# A minibinder against an acyl-CoA dehydrogenase

The target was an acyl-CoA dehydrogenase from Pseudomonadota, possibly a single domain of the enzyme. Its site was largely helical, mixing small and large hydrophobic side chains with polar and charged ones.

Target sequence: MGLEHGVAALCAEGAGAMEKLIEITAEYLGTRQQFGKPLASFQALQHRMADMLVQKELALSMAYVAVQALDEADPAARRRMLSAAKVTLARAGRFVGQQAVQLHGGMGMTDELSVGDYFKRLTMLDQLLGDSDYHLQRFGEVMEA

The binder had a short N-terminal loop and two helices.

Starting sequence: LSAFLTPEFLKIVIKKLPEGLKVLLEILRDDDDDDDDDDDDGDDDNEAIVARVMKIASRNLSRRFQ

Backbone model:
Amino acid sequence: MGLEHGVAALCAEGAGAMEKLIEITAEYLGTRQQFGKPLASFQALQHRMADMLVQKELALSMAYVAVQALDEADPAARRRMLSAAKVTLARAGRFVGQQAVQLHGGMGMTDELSVGDYFKRLTMLDQLLGDSDYHLQRFGEVMEA
Amino acid sequence: LSAFLTPEFLKIVIKKLPEGLKVLLEILRDDDDDDDDDDDDGDDDNEAIVARVMKIASRNLSRRFQ
Repeated sequence: MGLEHGVAALCAEGAGAMEKLIEITAEYLGTRQQFGKPLASFQALQHRMADMLVQKELALSMAYVAVQALDEADPAARRRMLSAAKVTLARAGRFVGQQAVQLHGGMGMTDELSVGDYFKRLTMLDQLLGDSDYHLQRFGEVMEA
Repeated sequence: LSAFLTPEFLKIVIKKLPEGLKVLLEILRDDDDDDDDDDDDGDDDNEAIVARVMKIASRNLSRRFQ
């Protein structure tokens, strides 16, 4: 019971951290210029930003699924939904965090934004209460049981 | 995110959302067995997750681009 609430809370916290990383990165790309244009005007960077946003939306949606799962009476269904949400958090958080750091580091890392702190937080959340491999295994066991 | 609130960016996001969900579902299925046996045994328990995720994600994206 308490462990499952913890998993749902970690998923929500991770989605929030990804939201902040996307906000920080979007502001950076919108204000930083190269060749007389904001970086946000370059289509390759728009595609990377869209990928980050999609990953965050998947993680956020799964966080809502995890919270709803806490009221699910069937223990197997509840565990399956929580583990799916935790796997989603881990993969989306890694992608969003790595992209945010790369976009700041490859184009002016020294702006002192909290990007690295949010990425470290996402990495820590990935390790708490079972990592991706653990939850993938639990998800498979529930499906087969 | 105001620098990215354009019709072109929205089109990119809308196109990528289903692709991202497909990859996620493949990851969630992949621990069951091998790589090549993922042809359809029919829709299974992931359909409920998919429906919830798409509903939530669509609402959130619609709100963000209004």

Each design was built on the baseline, the best sequence up to that point. All structures and changes in binding came from computation, not experiment.

## The binder's two helices

K16T with I56M seemed to diminish predicted affinity sharply. In helix 1, K16 had lain against target H47 and A50 and formed a salt bridge with D51; in helix 2, I56 had met target S61 and Y64. No reliable pose emerged. Threonine cannot replace lysine's charge, a plausible cost, though neither edit was isolated.

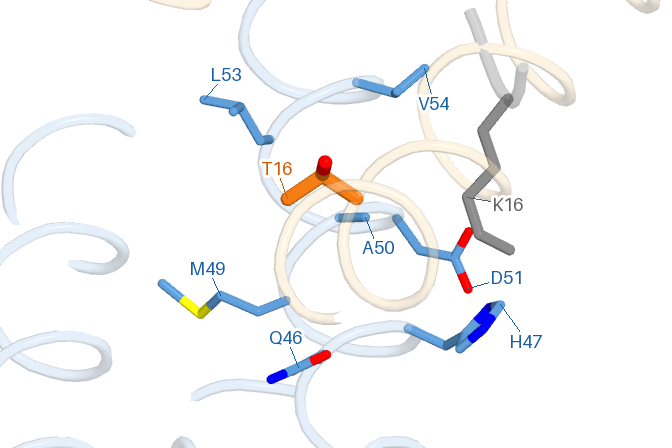
K16T laid onto the earlier pose, with the old side chain gray, the new one orange, and target residues, including H47, A50 and D51, blue. The close-ups each come from a single predicted structure, whose polar contacts are dashed; a bond that most other predictions lack is treated as absent in the text.

D31S with L61T, computed against the baseline, came out strongly negative for binding. D31 had touched target L136, while L61 in helix 2 had rested on target L53 and E57. The new binder's placement was uncertain, but a short, polar threonine may have covered less of that surface.

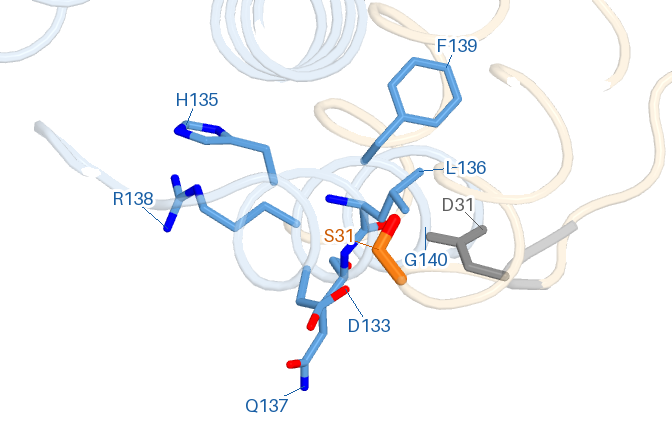
D31S overlaid on the earlier pose, near target H135, L136 and F139.

With A3P and R64K installed, the design was predicted to be a superior binder. In the loop, A3 had only grazed target G30 and A40, whereas P3 settled onto A26 and G30. K64 kept arginine's salt bridge to target E19 and its proximity to the like-charged K56. Elsewhere, binder I27 gained target V87, binder D31 traded target L136 for a hydrogen bond to S83, and binder F65 left target L53. Proline may have helped through packing and a stiffer loop, but its share could not be separated. Both edits entered the baseline.

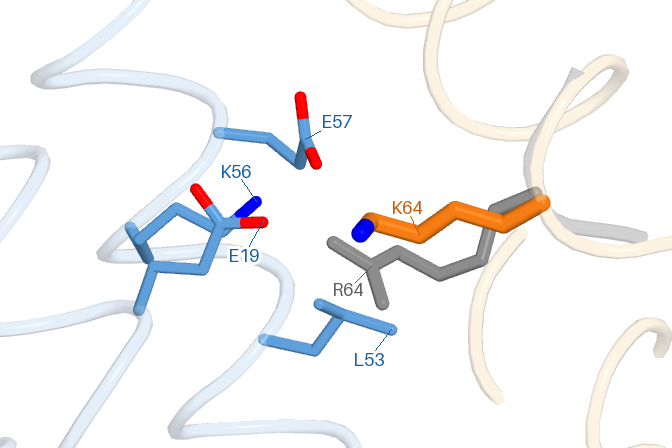
R64K beside target E19, L53, K56 and E57.

I12L with L28G appeared to cut modelled affinity severely. L12 kept isoleucine's contacts with target H47 and A50 and added Q46, while position 28 went from brushing target A84 to brushing F139. Among other shifts, binder F9 lost target L53, and the hydrogen bond to target S83 disappeared. The edited positions' own contacts explained little; glycine may have destabilized helix 1.

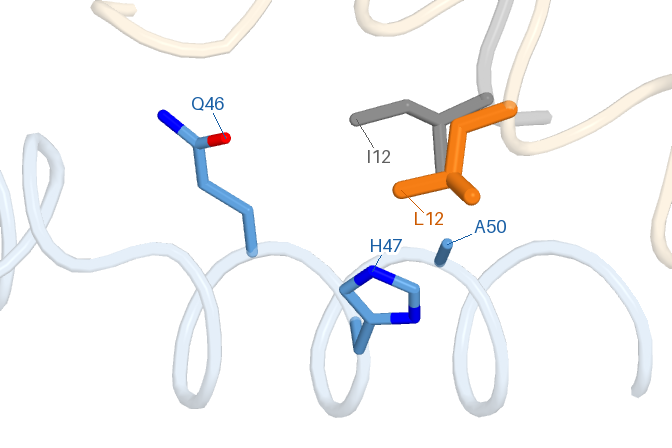
I12L beside target Q46, H47 and A50.

## The N-terminal loop and helix 1

For F4Y with V13L, the computed outcome was heavily negative for binding. F4 had nestled among target A26, L29, A40, Q46 and M49, and V13 against target A50 and L53. The complex could not be modelled with confidence. These mostly nonpolar spots may have lacked room for a hydroxyl or a longer side chain.

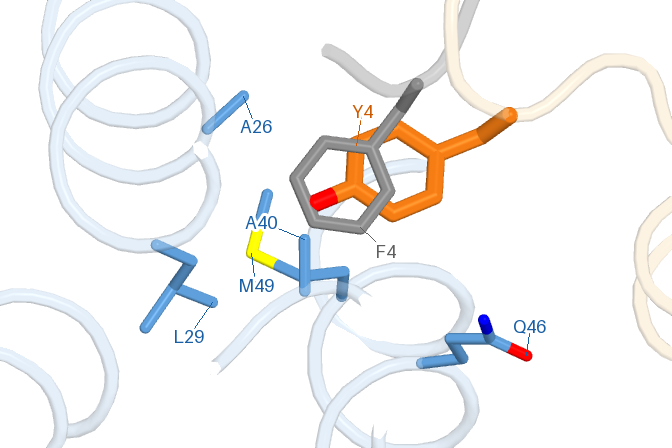
F4Y among target A26, L29, A40, Q46 and M49.

Carrying F4L and K16W, the design was predicted to be a far inferior binder. It gave up the aromatic ring near target L29 and M49 and the charge paired with target D51, and found no dependable pose. Either loss could have mattered.

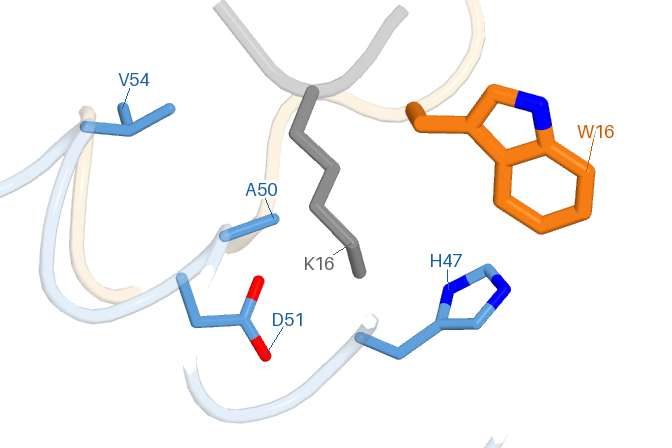
K16W superimposed on the earlier pose, by target H47, A50, D51 and V54.

L21Y with L24T seemed to weaken predicted affinity greatly. L21 had lightly touched target L58, and L24 had leaned on target M62. With no trustworthy pose, it could only be inferred that tyrosine was too bulky, or threonine too small and polar, for this hydrophobic patch.

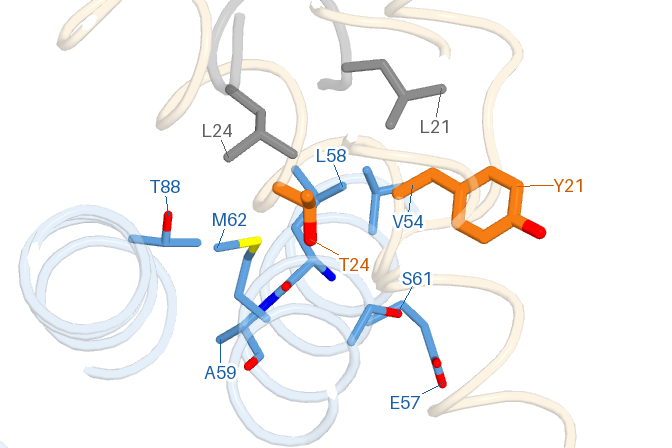
L21Y and L24T laid onto the earlier pose, near target L58, M62 and T88.

L1M with L17P was computed against the baseline, and the outcome was strongly negative for binding. L1 had contacted target I22 and L53, while L17 had only skimmed target V54 and L58. The new interface was unresolved. Proline lacks the backbone NH needed within a helix, so it may have disrupted helix 1 even from a marginal position.

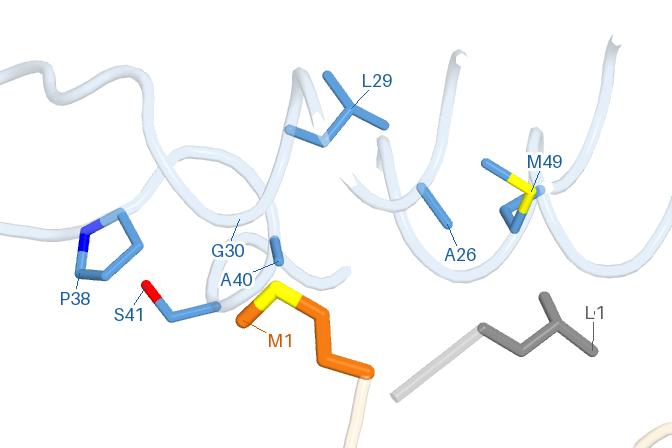
L1M overlaid on the earlier pose, near target A26, L29, A40 and M49.

## Both helices at the middle of the site

With V53L and L61F in helix 2, the design was expected to bind much more weakly. V53 had fitted against target S61 and M62, and L61 against target L53 and E57. No convincing pose remained. Both edits added bulk, which may have kept the helix from seating closely.

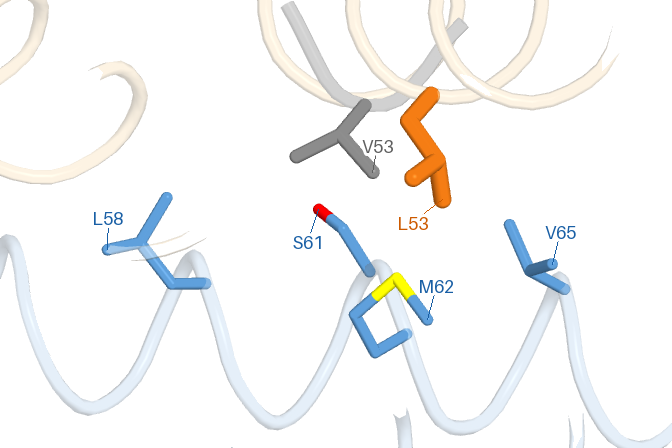
V53L placed on the earlier pose, beside target L58, S61, M62 and V65.

V13T with A57S seemed to diminish predicted affinity, plainly though not drastically. T13 kept valine's contact with target L53 but lost A50. S57 hydrogen-bonded to target S61, as the alanine backbone already had, and binder N46 lost its hydrogen bond to target R80. The added hydroxyls may have gained too little to repay the cost of shedding water.

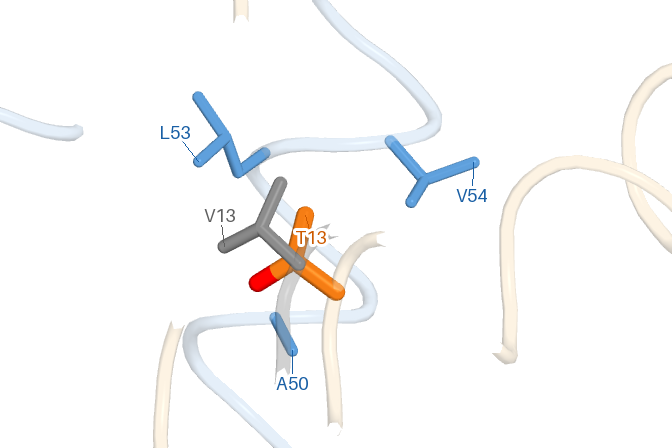
V13T beside target A50, L53 and V54.

The computed effect of L17F with L61Y on binding was sharply negative. Aromatic rings replaced one leucine at the edge of target V54 and L58 and another resting on target L53 and E57. Crowding was a possible cause, but the pose was too uncertain to show it.

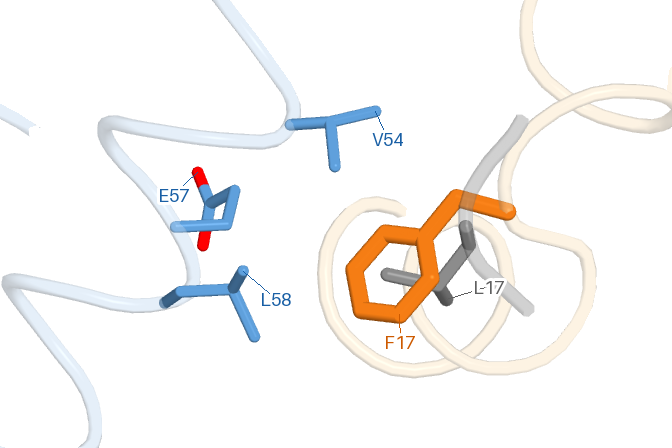
L17F near target V54, E57 and L58.

With I49Q and L61F installed, the design was modelled as a much poorer binder. Position 49 moved from target M81 to A77, and position 61 kept target E57 but exchanged L53 for L58. Binder V53 and I56 both left target S61, and I56 also lost target Y64. Helix 2 appeared to have shifted, and a new salt bridge from binder R52 to target E72 did not compensate.

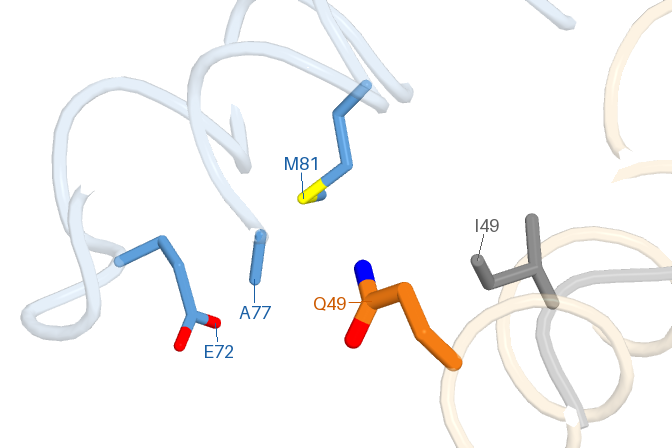
I49Q near target E72, A77 and M81, with the old binder laid onto the new pose.

F9Y with L17E appeared to lower computed affinity steeply. F9 had lain across target Q46, M49, A50 and L53, with L17 bordering target V54 and L58. The binder could not be placed reliably. A hydroxyl and a carboxylate may have been poor partners for this mostly hydrophobic stretch.

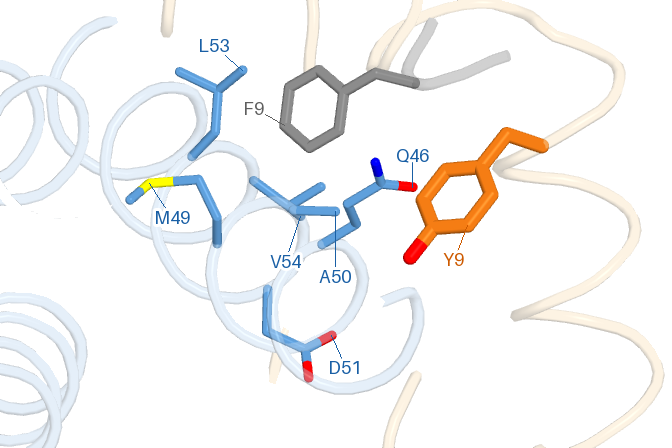
F9Y superimposed on the earlier pose, near target Q46, M49, A50 and L53.

F9Y with V53I, computed against the baseline, was strongly negative for binding. Y9 retained the phenylalanine contacts and added hydrogen bonds to the backbone of target M49 and A50. I53 kept target M62 but swapped S61 for V65. Binder L1 left target I22 and L53, and binder I49 slid from target M81 to A77 and R80. New polar bonds, again including binder R52 to target E72, apparently could not offset the disturbed packing.

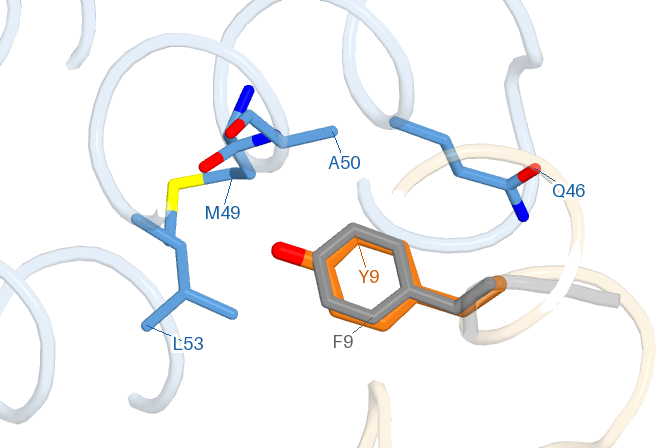
F9Y among target Q46, M49, A50 and L53.

## The end of helix 1 and along helix 2

With D31V and I56M installed, the design was predicted to be a stronger binder. D31 had hydrogen-bonded to target S83; V31 instead packed against S83 and A84, and binder I27 also reached target A84. M56 held target S61 but lost Y64. A compact nonpolar valine plausibly suited those small target residues, although neither edit was tested alone. Both joined the baseline, and the tolerance of I56M here suggested that K16T had been the liability in their earlier pairing.

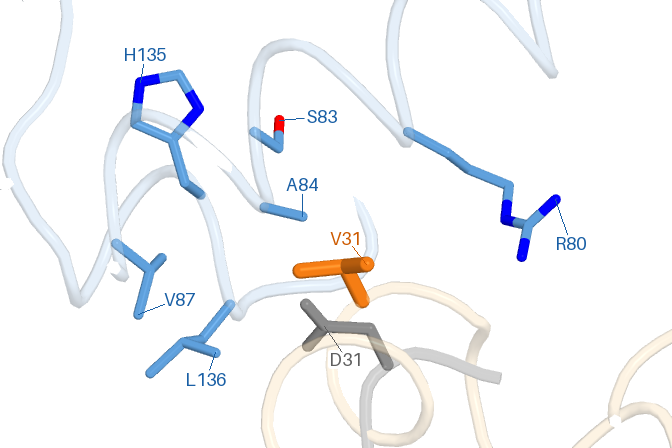
D31V near target R80, S83, A84 and V87.

L24Y with L28G seemed to reduce predicted affinity drastically. In the new baseline, L24 had sat on target M62 and L28 on target M81, pairing leucines with flexible, nonpolar methionines. No credible pose survived. Both designs containing L28G had now fared badly, consistent with a weakened helix, though tyrosine's bulk could also have contributed.

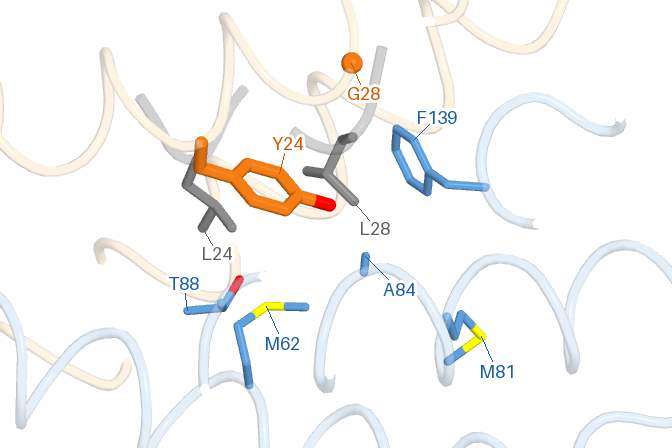
L24Y and L28G near target M62, M81, A84, T88 and F139.

For G42I with S62L, the computed outcome was flat for binding. Neither helix 2 position made a lasting target contact before or after, so the added hydrophobic groups presumably had nothing to engage. The baseline stood.

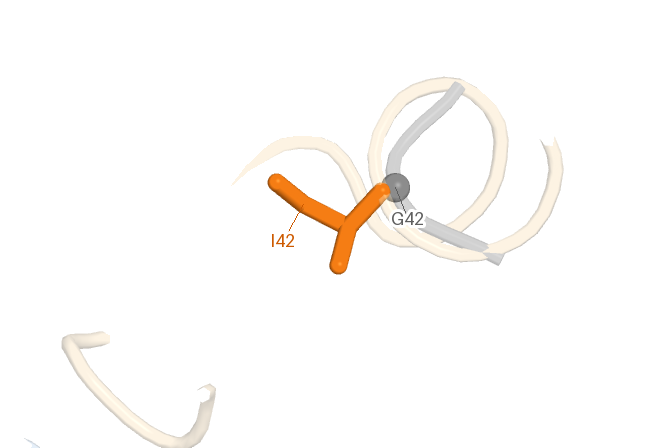
G42I, with no target residue near enough to draw.

Bearing R52L and S62L, the design was predicted to be a roughly equivalent binder. R52 had hydrogen-bonded to target Q68, whereas L52 merely grazed target V65, and L62 stayed unengaged. Binder L28 gained target A84 and binder V31 gained target R80. Either the hydrogen bond mattered little or this packing offset its loss. Neither edit was kept.

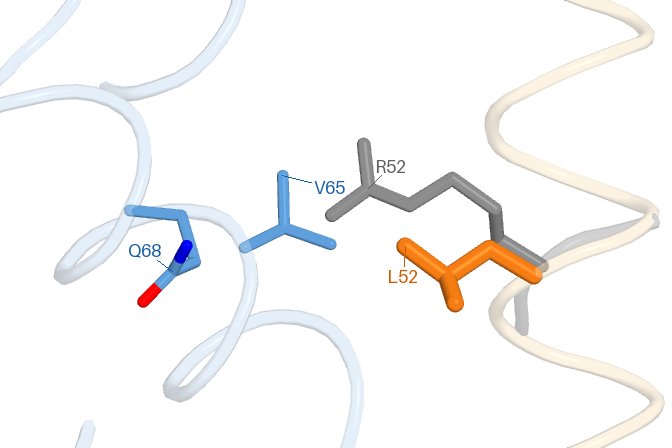
R52L beside target V65 and Q68.

G42I with R52L seemed to leave predicted affinity intact. I42, unlike the glycine, just reached target R80, and position 52 traded its hydrogen bond for faint contact with target V65 and Q68. The gains at binder L28 and V31 recurred, and binder M56 met target Y64. Arginine again looked dispensable, and the baseline was unchanged.

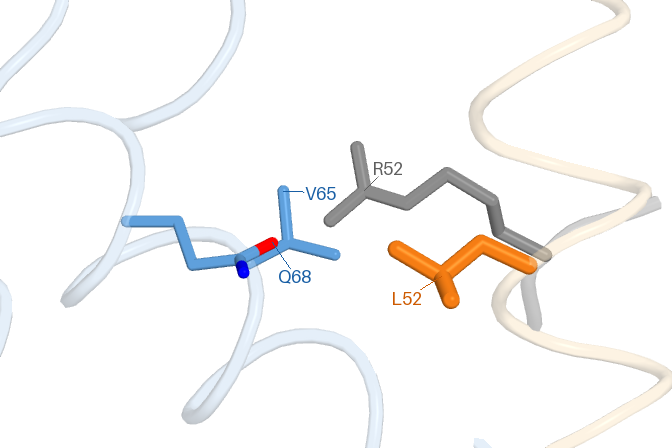
R52L next to target V65 and Q68.

## The whole interface

The best design carried A3P, D31V, I56M and R64K. It was predicted to bind far better than the start, with a confidently modelled interface.

Final sequence: LSPFLTPEFLKIVIKKLPEGLKVLLEILRDVDDDDDDDDDDGDDDNEAIVARVMKMASRNLSRKFQ

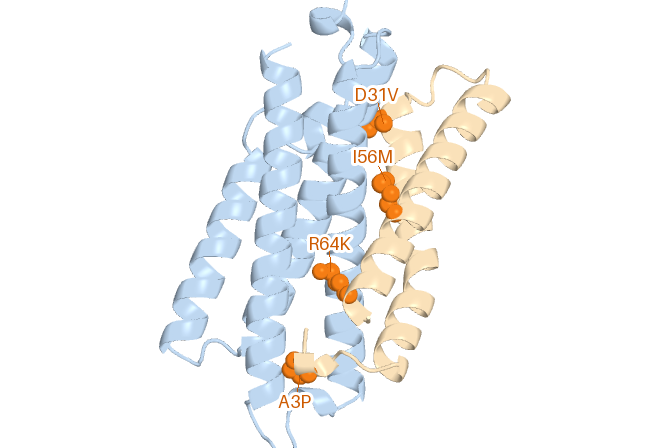
The final complex, with the target pale blue, the binder pale orange and side chains that differ from the start as orange spheres.

The predictions favored a closely fitted hydrophobic face, although paired edits left each position's preference an inference. In the binder's loop, that meant proline at 3 against target A26 and G30, and phenylalanine at 4 by target L29 and M49. Helix 1 did best with phenylalanine at 9 and aliphatic residues at 12 and 13 around target A50, leucines at 21, 24 and 28 on target L58, M62 and M81, and branched nonpolar residues at 27 and 31 by target A84. Helix 2 did best with I49 on target M81, V53 and M56 by target S61, and L61 on target L53.

Around this face, the favored model paired binder K16, D32 and K64 with target D51, R80 and E19, respectively, and hydrogen-bonded binder N60 to target E57. Hydrophobic edits at binder positions 42, 52 and 62 offered no predicted gain. The predictions disfavored designs that removed the binder's K16, put proline or glycine inside helix 1, enlarged V53 or L61, or added polar groups to the hydrophobic face, even when those groups formed new hydrogen bonds.